The surface this binder covers on its target, a YdhG-like domain-containing protein from Sorangium, is a patch of strands and a short helix, rich in aromatic side chains and bordered by charged loops.

The target sequence: MSEDPAVAALLSEYPPAAQQLTLRVRKLLLRIIPDVHEHVFPGWRIISFRMGDAQKHQICWLAPQRFGVNLGFEHGAELPDPGGLLTGDAKRARNVHIRSAKDVDVAKIAALVAAAVELRRDR

The starting design, a 69-residue minibinder: MTLREFKRLLKRERKEDRAALREVLREFPEMLGISSESASEFFDDDDDDDLDVAYTVAINIINDELEAQ

Here is the predicted structure of the unmutated complex.
Amino acid sequence: MSEDPAVAALLSEYPPAAQQLTLRVRKLLLRIIPDVHEHVFPGWRIISFRMGDAQKHQICWLAPQRFGVNLGFEHGAELPDPGGLLTGDAKRARNVHIRSAKDVDVAKIAALVAAAVELRRDR
Amino acid sequence: MTLREFKRLLKRERKEDRAALREVLREFPEMLGISSESASEFFDDDDDDDLDVAYTVAINIINDELEAQ
């Protein structure tokens, strides 16, 4: 997946396992977010995902780490989380810590993303 | 100031004073390895959601660095 030079540049700074995890989750996000628009913030070291090009606010972001990847949700406190995946102490933002291939639970991640998409549509 | 001290400052200001949190993140981006120019690129003064995301990302950057030590 070398289609986006900004993504490749960001990931090149991280160990191969973290790159692989980030790309696996990225592929899922690009598949399930309608009208998805991706933007890399190199300074903040995140990949932002918006639904539609007119939307200011993101559905979620990916932040590579040395030992995994974090999947963040701007309004995570408002999402149903029966699996208990969301962590964080911001007012509304939350994230999922993904540290190995087994943490890439496609069904649970897809459910969170779908809920975040619906929350954005309902606003 | 150490990364642990910076993390405590961020957590305190997030809990107590959002305006102060905004100022700390704008004033010390180099603690996160972020240039002042890059810090403002993501960070809208009028948007509390941007502040929440910036705080969350900042804590994650700090934790990643501390774990790598």

Every structure and every effect on binding described here is computed, not measured. Each mutant is built on the parent, meaning the best design so far.

At the start, binder helix 4 lies across target W61 and reaches the loops around target R66 and D89. Helix 3 and the loop before it meet target F41, G43 and W44.

The first mutant is K11E/A39V/V53T/L66I. Binder K11 forms a salt bridge with target D89, A39 makes a backbone hydrogen bond to target W44, V53 rests on target W61 and E74, and L66 has no lasting contact. Predicted binding is essentially unchanged, so the parent stays. E11 now faces a like charge, perhaps offset by new salt bridges from binder D48 to target K91 and R92.

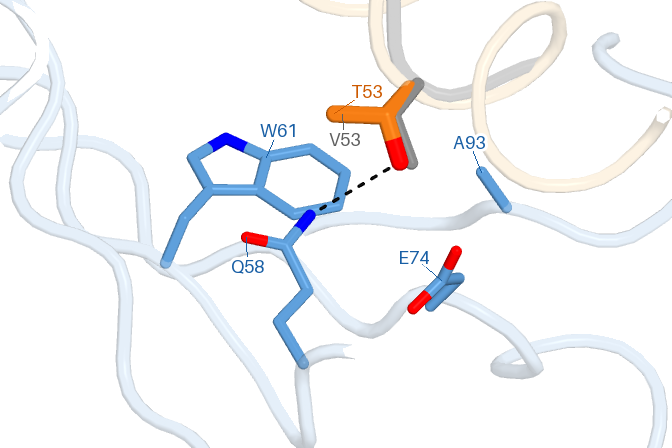
V53T, with the old side chain gray, the new one orange, and target Q58, W61, E74 and A93 blue. The close-ups each come from a single predicted structure, whose polar contacts are dashed; a bond that most other predictions lack is treated as absent in the text.

In L32F/F42M/D47A, L32 starts out touching target W44 and making a backbone hydrogen bond to target R45. F42 sits against target F41, W44 and I46, and D47 hydrogen-bonds to target H57. Predicted affinity is lower. M42 keeps the same neighbors, but the bonds to R45 and H57 disappear, which may explain the decline.

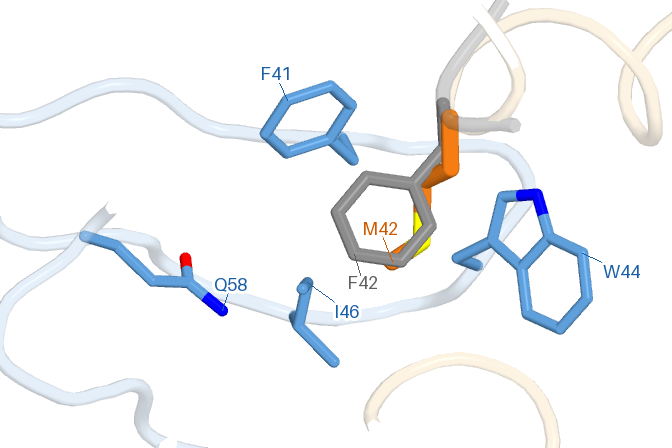
F42M beside target F41, W44 and I46.

S38Y/F42I/N60L/E67I replaces F42 along with S38, which has a backbone hydrogen bond to target W44, N60, which bonds to target N95, and E67, which leans on target F67. Predicted binding is sharply reduced. The mutant cannot be placed reliably on the target, leaving no contacts to interpret.

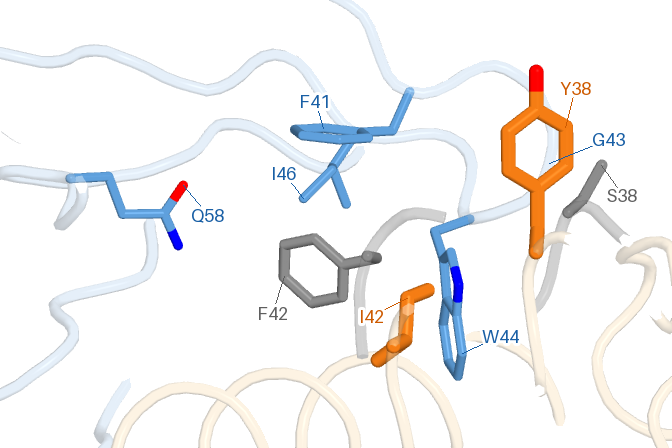
F42I and S38Y laid onto the parent's pose, near target F41, G43 and W44.

L32F/E67Q/A68R changes the residues lying against target W44, F67 and R66, respectively. It is predicted to bind more weakly. F32 again lacks the bond to target R45, Q67 only grazes F67, and R68 brings a positive charge beside R66, where repulsion is likely.

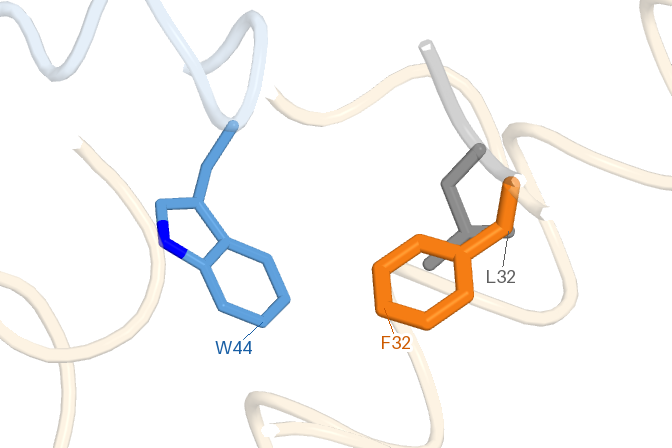
L32F next to target W44.

S38N/V53Y/V57I/E67M revisits three positions and adds V57, which nestles among target W44, I46 and W61. The combination is computed to be unfavorable. Y53 reaches target I46 and Q58, and the other three keep their partners, but bonds to target R45 and H57 vanish elsewhere. The bulky tyrosine may be shifting the binder.

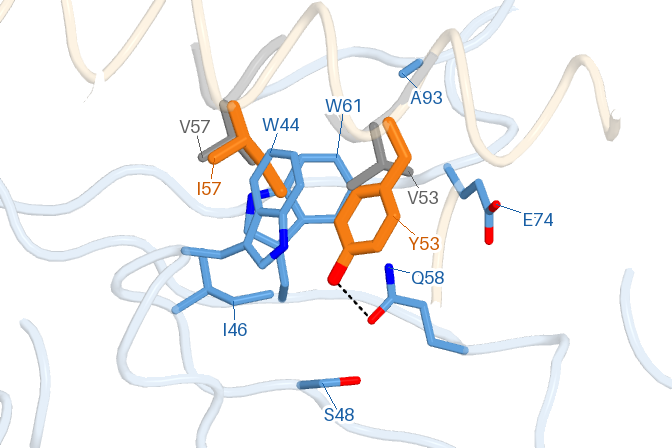
V53Y and V57I among target W44, I46, Q58 and W61.

In K11Y/Y55R/D64H/A68W, the original K11 and Y55 both engage target D89. D64 lies against target Q65 and bonds to the backbone of target R66, a residue A68 also touches. Predicted affinity is far lower, and no dependable pose emerges. Disturbing polar contacts at both edges of the site is a plausible cause.

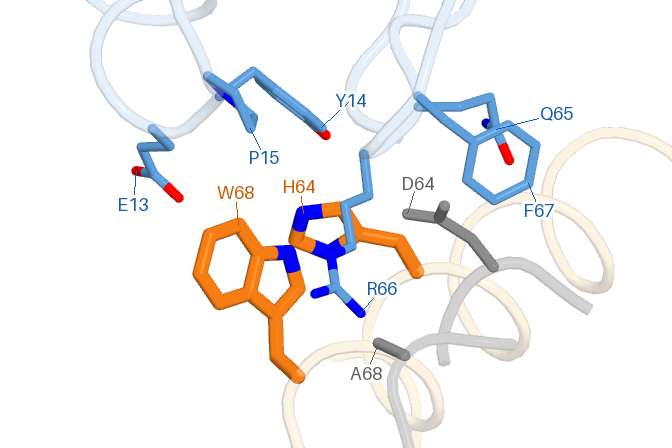
D64H and A68W near target Y14, Q65, R66 and F67.

L32A/E37P/D44S trims the leucine on target W44, replaces E37, which has no regular partner, and removes the charge pairing binder D44 with target K56. This is expected to reduce affinity. A32 no longer reaches W44 and the salt bridge is gone, losses that new contacts from binder F28 and E65 apparently cannot repay.

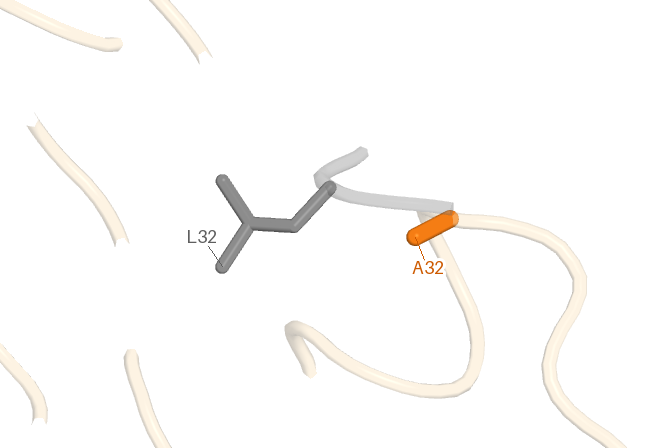
L32A, with the parent laid onto the mutant's pose and no target residue close enough to draw.

S38L/F42H/V57A alters three residues that all contact target W44. Predicted binding is reduced. L38 settles on target G43, while H42 retains only target F41 and A57 only W44. Thinner nonpolar coverage of target I46 and W61 probably contributes.

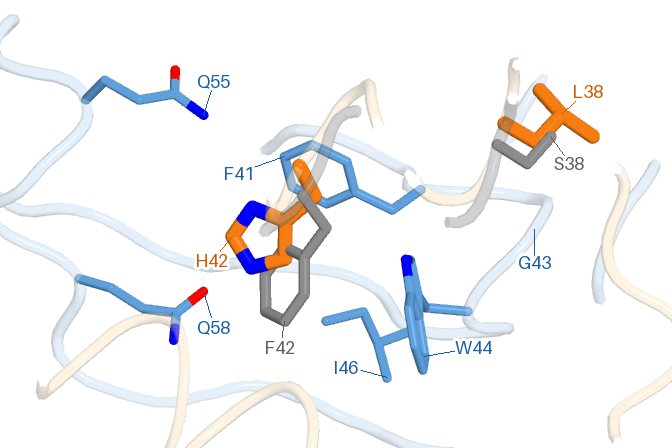
F42H and S38L with target F41, G43, W44 and I46.

Next comes E41Y/D49N/D52W. Binder E41 touches target F41, D49 pairs with target R92 and bonds to target H75, and D52 hydrogen-bonds to the backbone of target K91, R92 and A93. Predicted affinity is lower. Y41 keeps its neighbor, but N49 trades the salt bridge for hydrogen bonds and W52 loses the backbone bonds. A small carboxylate, able to accept bonds from backbone amides, seems to suit this loop better than a large ring.

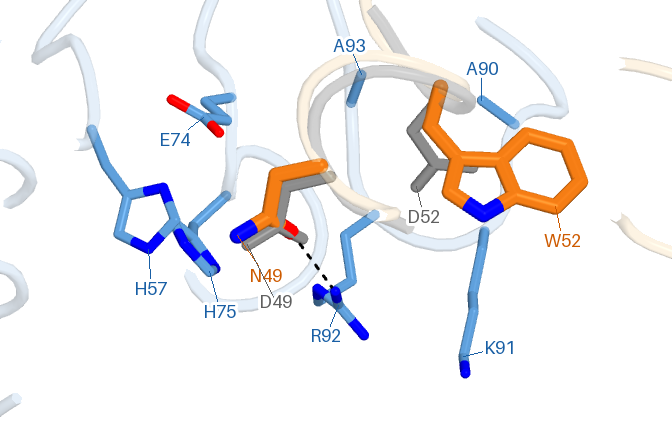
D49N and D52W beside target H57, E74, K91 and R92.

In S38Q/A39V/V57F/N60E, the first two positions begin with backbone hydrogen bonds to target W44, V57 sits among target W44, I46 and W61, and N60 bonds to target N95. The mutant is predicted to bind more tightly and becomes the parent. Q38 now touches target G43, V39 presses against W44, F57 puts a ring among the valine's former neighbors, and E60 bonds to target W61, N70 and N95. Fuller packing and a wider polar network could both help, though neither is tested alone.

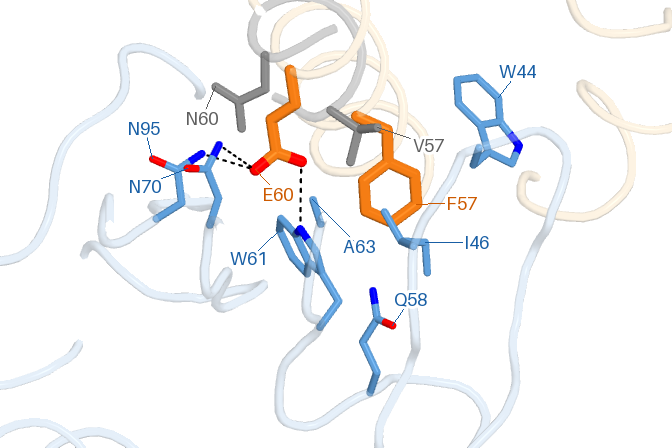
V57F and N60E with target W44, I46, W61, N70 and N95.

I34A/T56V/F57W changes that phenylalanine, together with I34, which covers target G43 and W44, and T56, which rests on target W61. Predicted affinity is higher, and all three substitutions carry forward. A34 keeps only G43, V56 offers W61 a wholly nonpolar side chain, and W57 extends to target F41. Binder E41 also gains a bond to target H39, so the benefit may be shared.

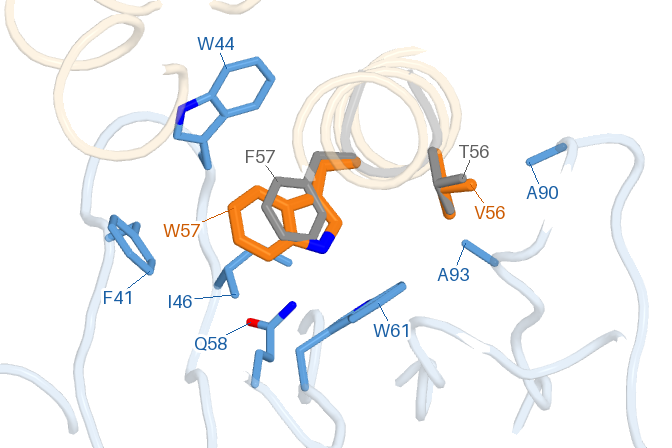
F57W and T56V among target F41, W44, I46 and W61.

Before F43L/A54G/Y55L/E67R, binder F43 brushes target W44, A54 sits against it, Y55 holds target D89 and A90, and E67 touches target F67. The set is computed to be unfavorable. L43 gains contact with W44, but G54 nearly loses it and L55 lets go of the target. R67 bonds to target Q65 while approaching the like charge of target R99. A looser hold on D89, which also loses its bond from binder R14, may be part of the cost.

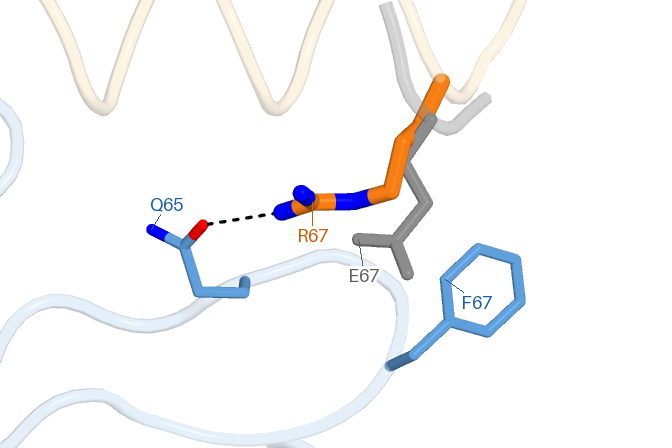
E67R beside target Q65 and F67.

In R14Q/L32F/F42N/D48L, the outgoing R14 contacts target D89, L32 and F42 lie against target W44, and D48 pairs with target K91 and R92. The mutant is predicted to bind more weakly. Q14 and F32 stay in touch with their partners, but N42 leaves W44 and L48 cannot form salt bridges. Either loss could account for the result.

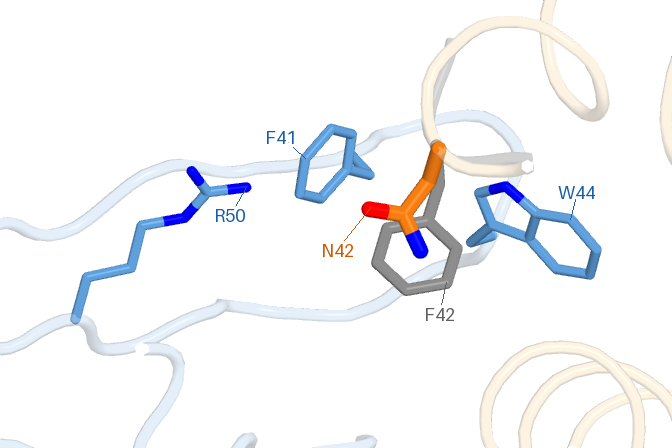
F42N near target F41, W44 and R50.

Q38S/V39S/V56T/W57I replaces Q38 on target G43, V39 on target W44, V56 on target W61 and W57 in the aromatic center. Predicted binding is reduced. Both serines barely reach their partners, T56 adds target A93, and I57 falls short of target F41. The smaller side chains probably cover this surface less well.

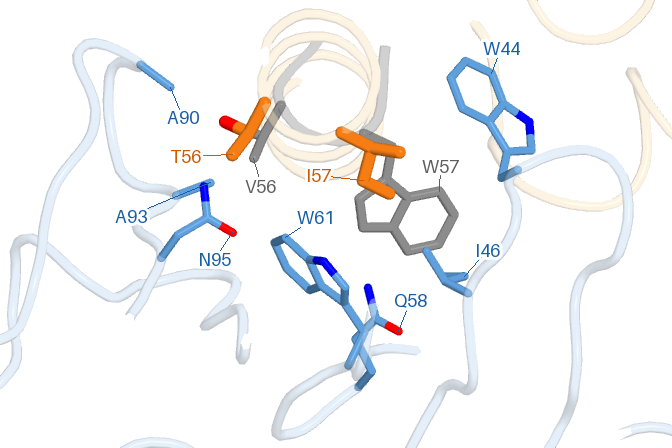
W57I and V56T with target W44, I46, W61 and A93.

D50T/W57F/I62L removes a negative charge near target E74, shrinks the central ring and swaps I62, which makes no steady contact. Predicted binding is about the same, and the parent is kept. T50 skims target K56, while F57 loses target F41 but holds target W44, I46 and W61. Phenylalanine may serve about as well as tryptophan, or relief of charge repulsion may mask a loss.

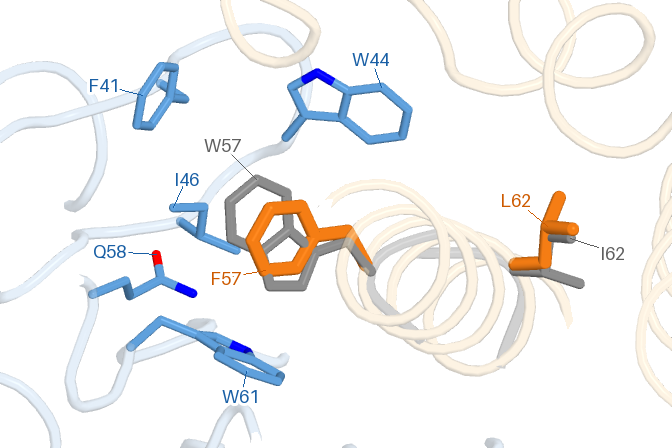
W57F and I62L, shown with target F41, W44, I46 and W61.

K11G/Q38M/E41D/D48F replaces K11 and D48, which form salt bridges with target D89, K91 and R92, along with Q38 on target G43 and E41 on target H39 and F41. It is expected to reduce affinity greatly. M38 stays on G43, but those salt bridges vanish and the shorter D41 loses both partners. The combined loss of polar contacts is the likely reason.

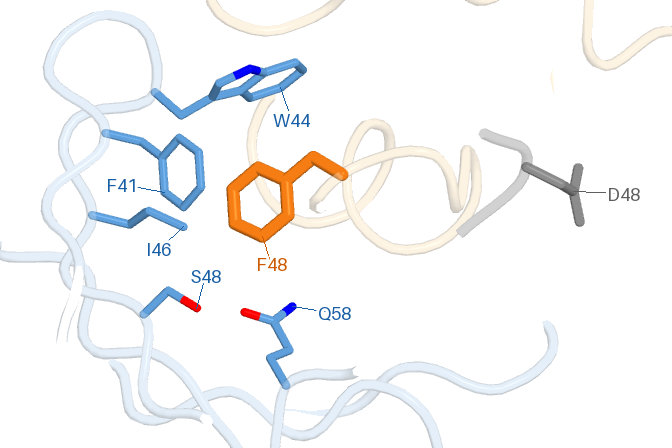
D48F, with the parent laid onto the mutant's pose and target F41, W44, I46 and Q58 drawn.

In R14Y/Q38D/D64W, R14 begins bonded to the backbone of target D89, Q38 touches target G43, and D64 holds target R66 by a salt bridge and a bond to its backbone. Predicted affinity is much lower. Binder Y14 shifts to target A90 and K91, D38 remains on G43, and W64 lies against R66 without either bond. Binder K11 and D48 lose their salt bridges too, suggesting that new ring contacts cannot replace the charge pairing.

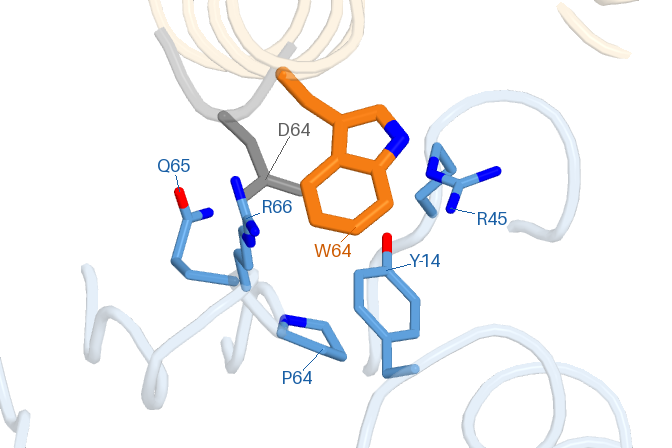
D64W among target Y14, Q65 and R66.

The best design overall is therefore the parent carrying I34A/S38Q/A39V/T56V/V57W/N60E. Its interface is confidently modelled, and it is predicted to bind more tightly than the start.

Its sequence: MTLREFKRLLKRERKEDRAALREVLREFPEMLGASSEQVSEFFDDDDDDDLDVAYVWAIEIINDELEAQ

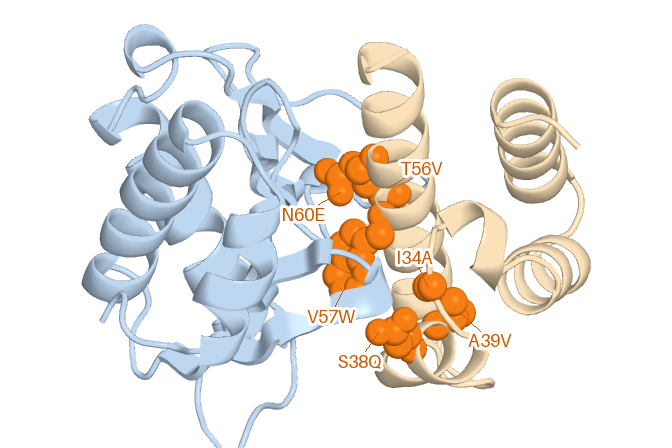
The final complex, with the target pale blue, the binder pale orange and side chains that differ from the start as orange spheres.

For this target, the predictions favor a well-filled nonpolar center. That means an aromatic residue at binder position 57, tryptophan or phenylalanine, against target W44, I46 and W61. Around it, binder L32, V39, F42 and A54 cover target W44, V53 and V56 cover target W61, and a glutamate at 60 bonds to target W61, N70 and N95. The substitutions came in groups, so these preferences are inferred from combinations.

At the rim, the predictions favor polar partners: binder D48 and D49 for the positive charges of target K91 and R92, D52 for that loop's backbone, R14 and Y55 for target D89, and D64 for target R66. They argue against giving up the ring at binder position 42 or 57, replacing L32 with alanine or phenylalanine, and adding positive charge at the end of helix 4. They also argue against trading the aspartates at 48, 52 and 64 for bulky side chains, since every mutant that does so has lower predicted affinity.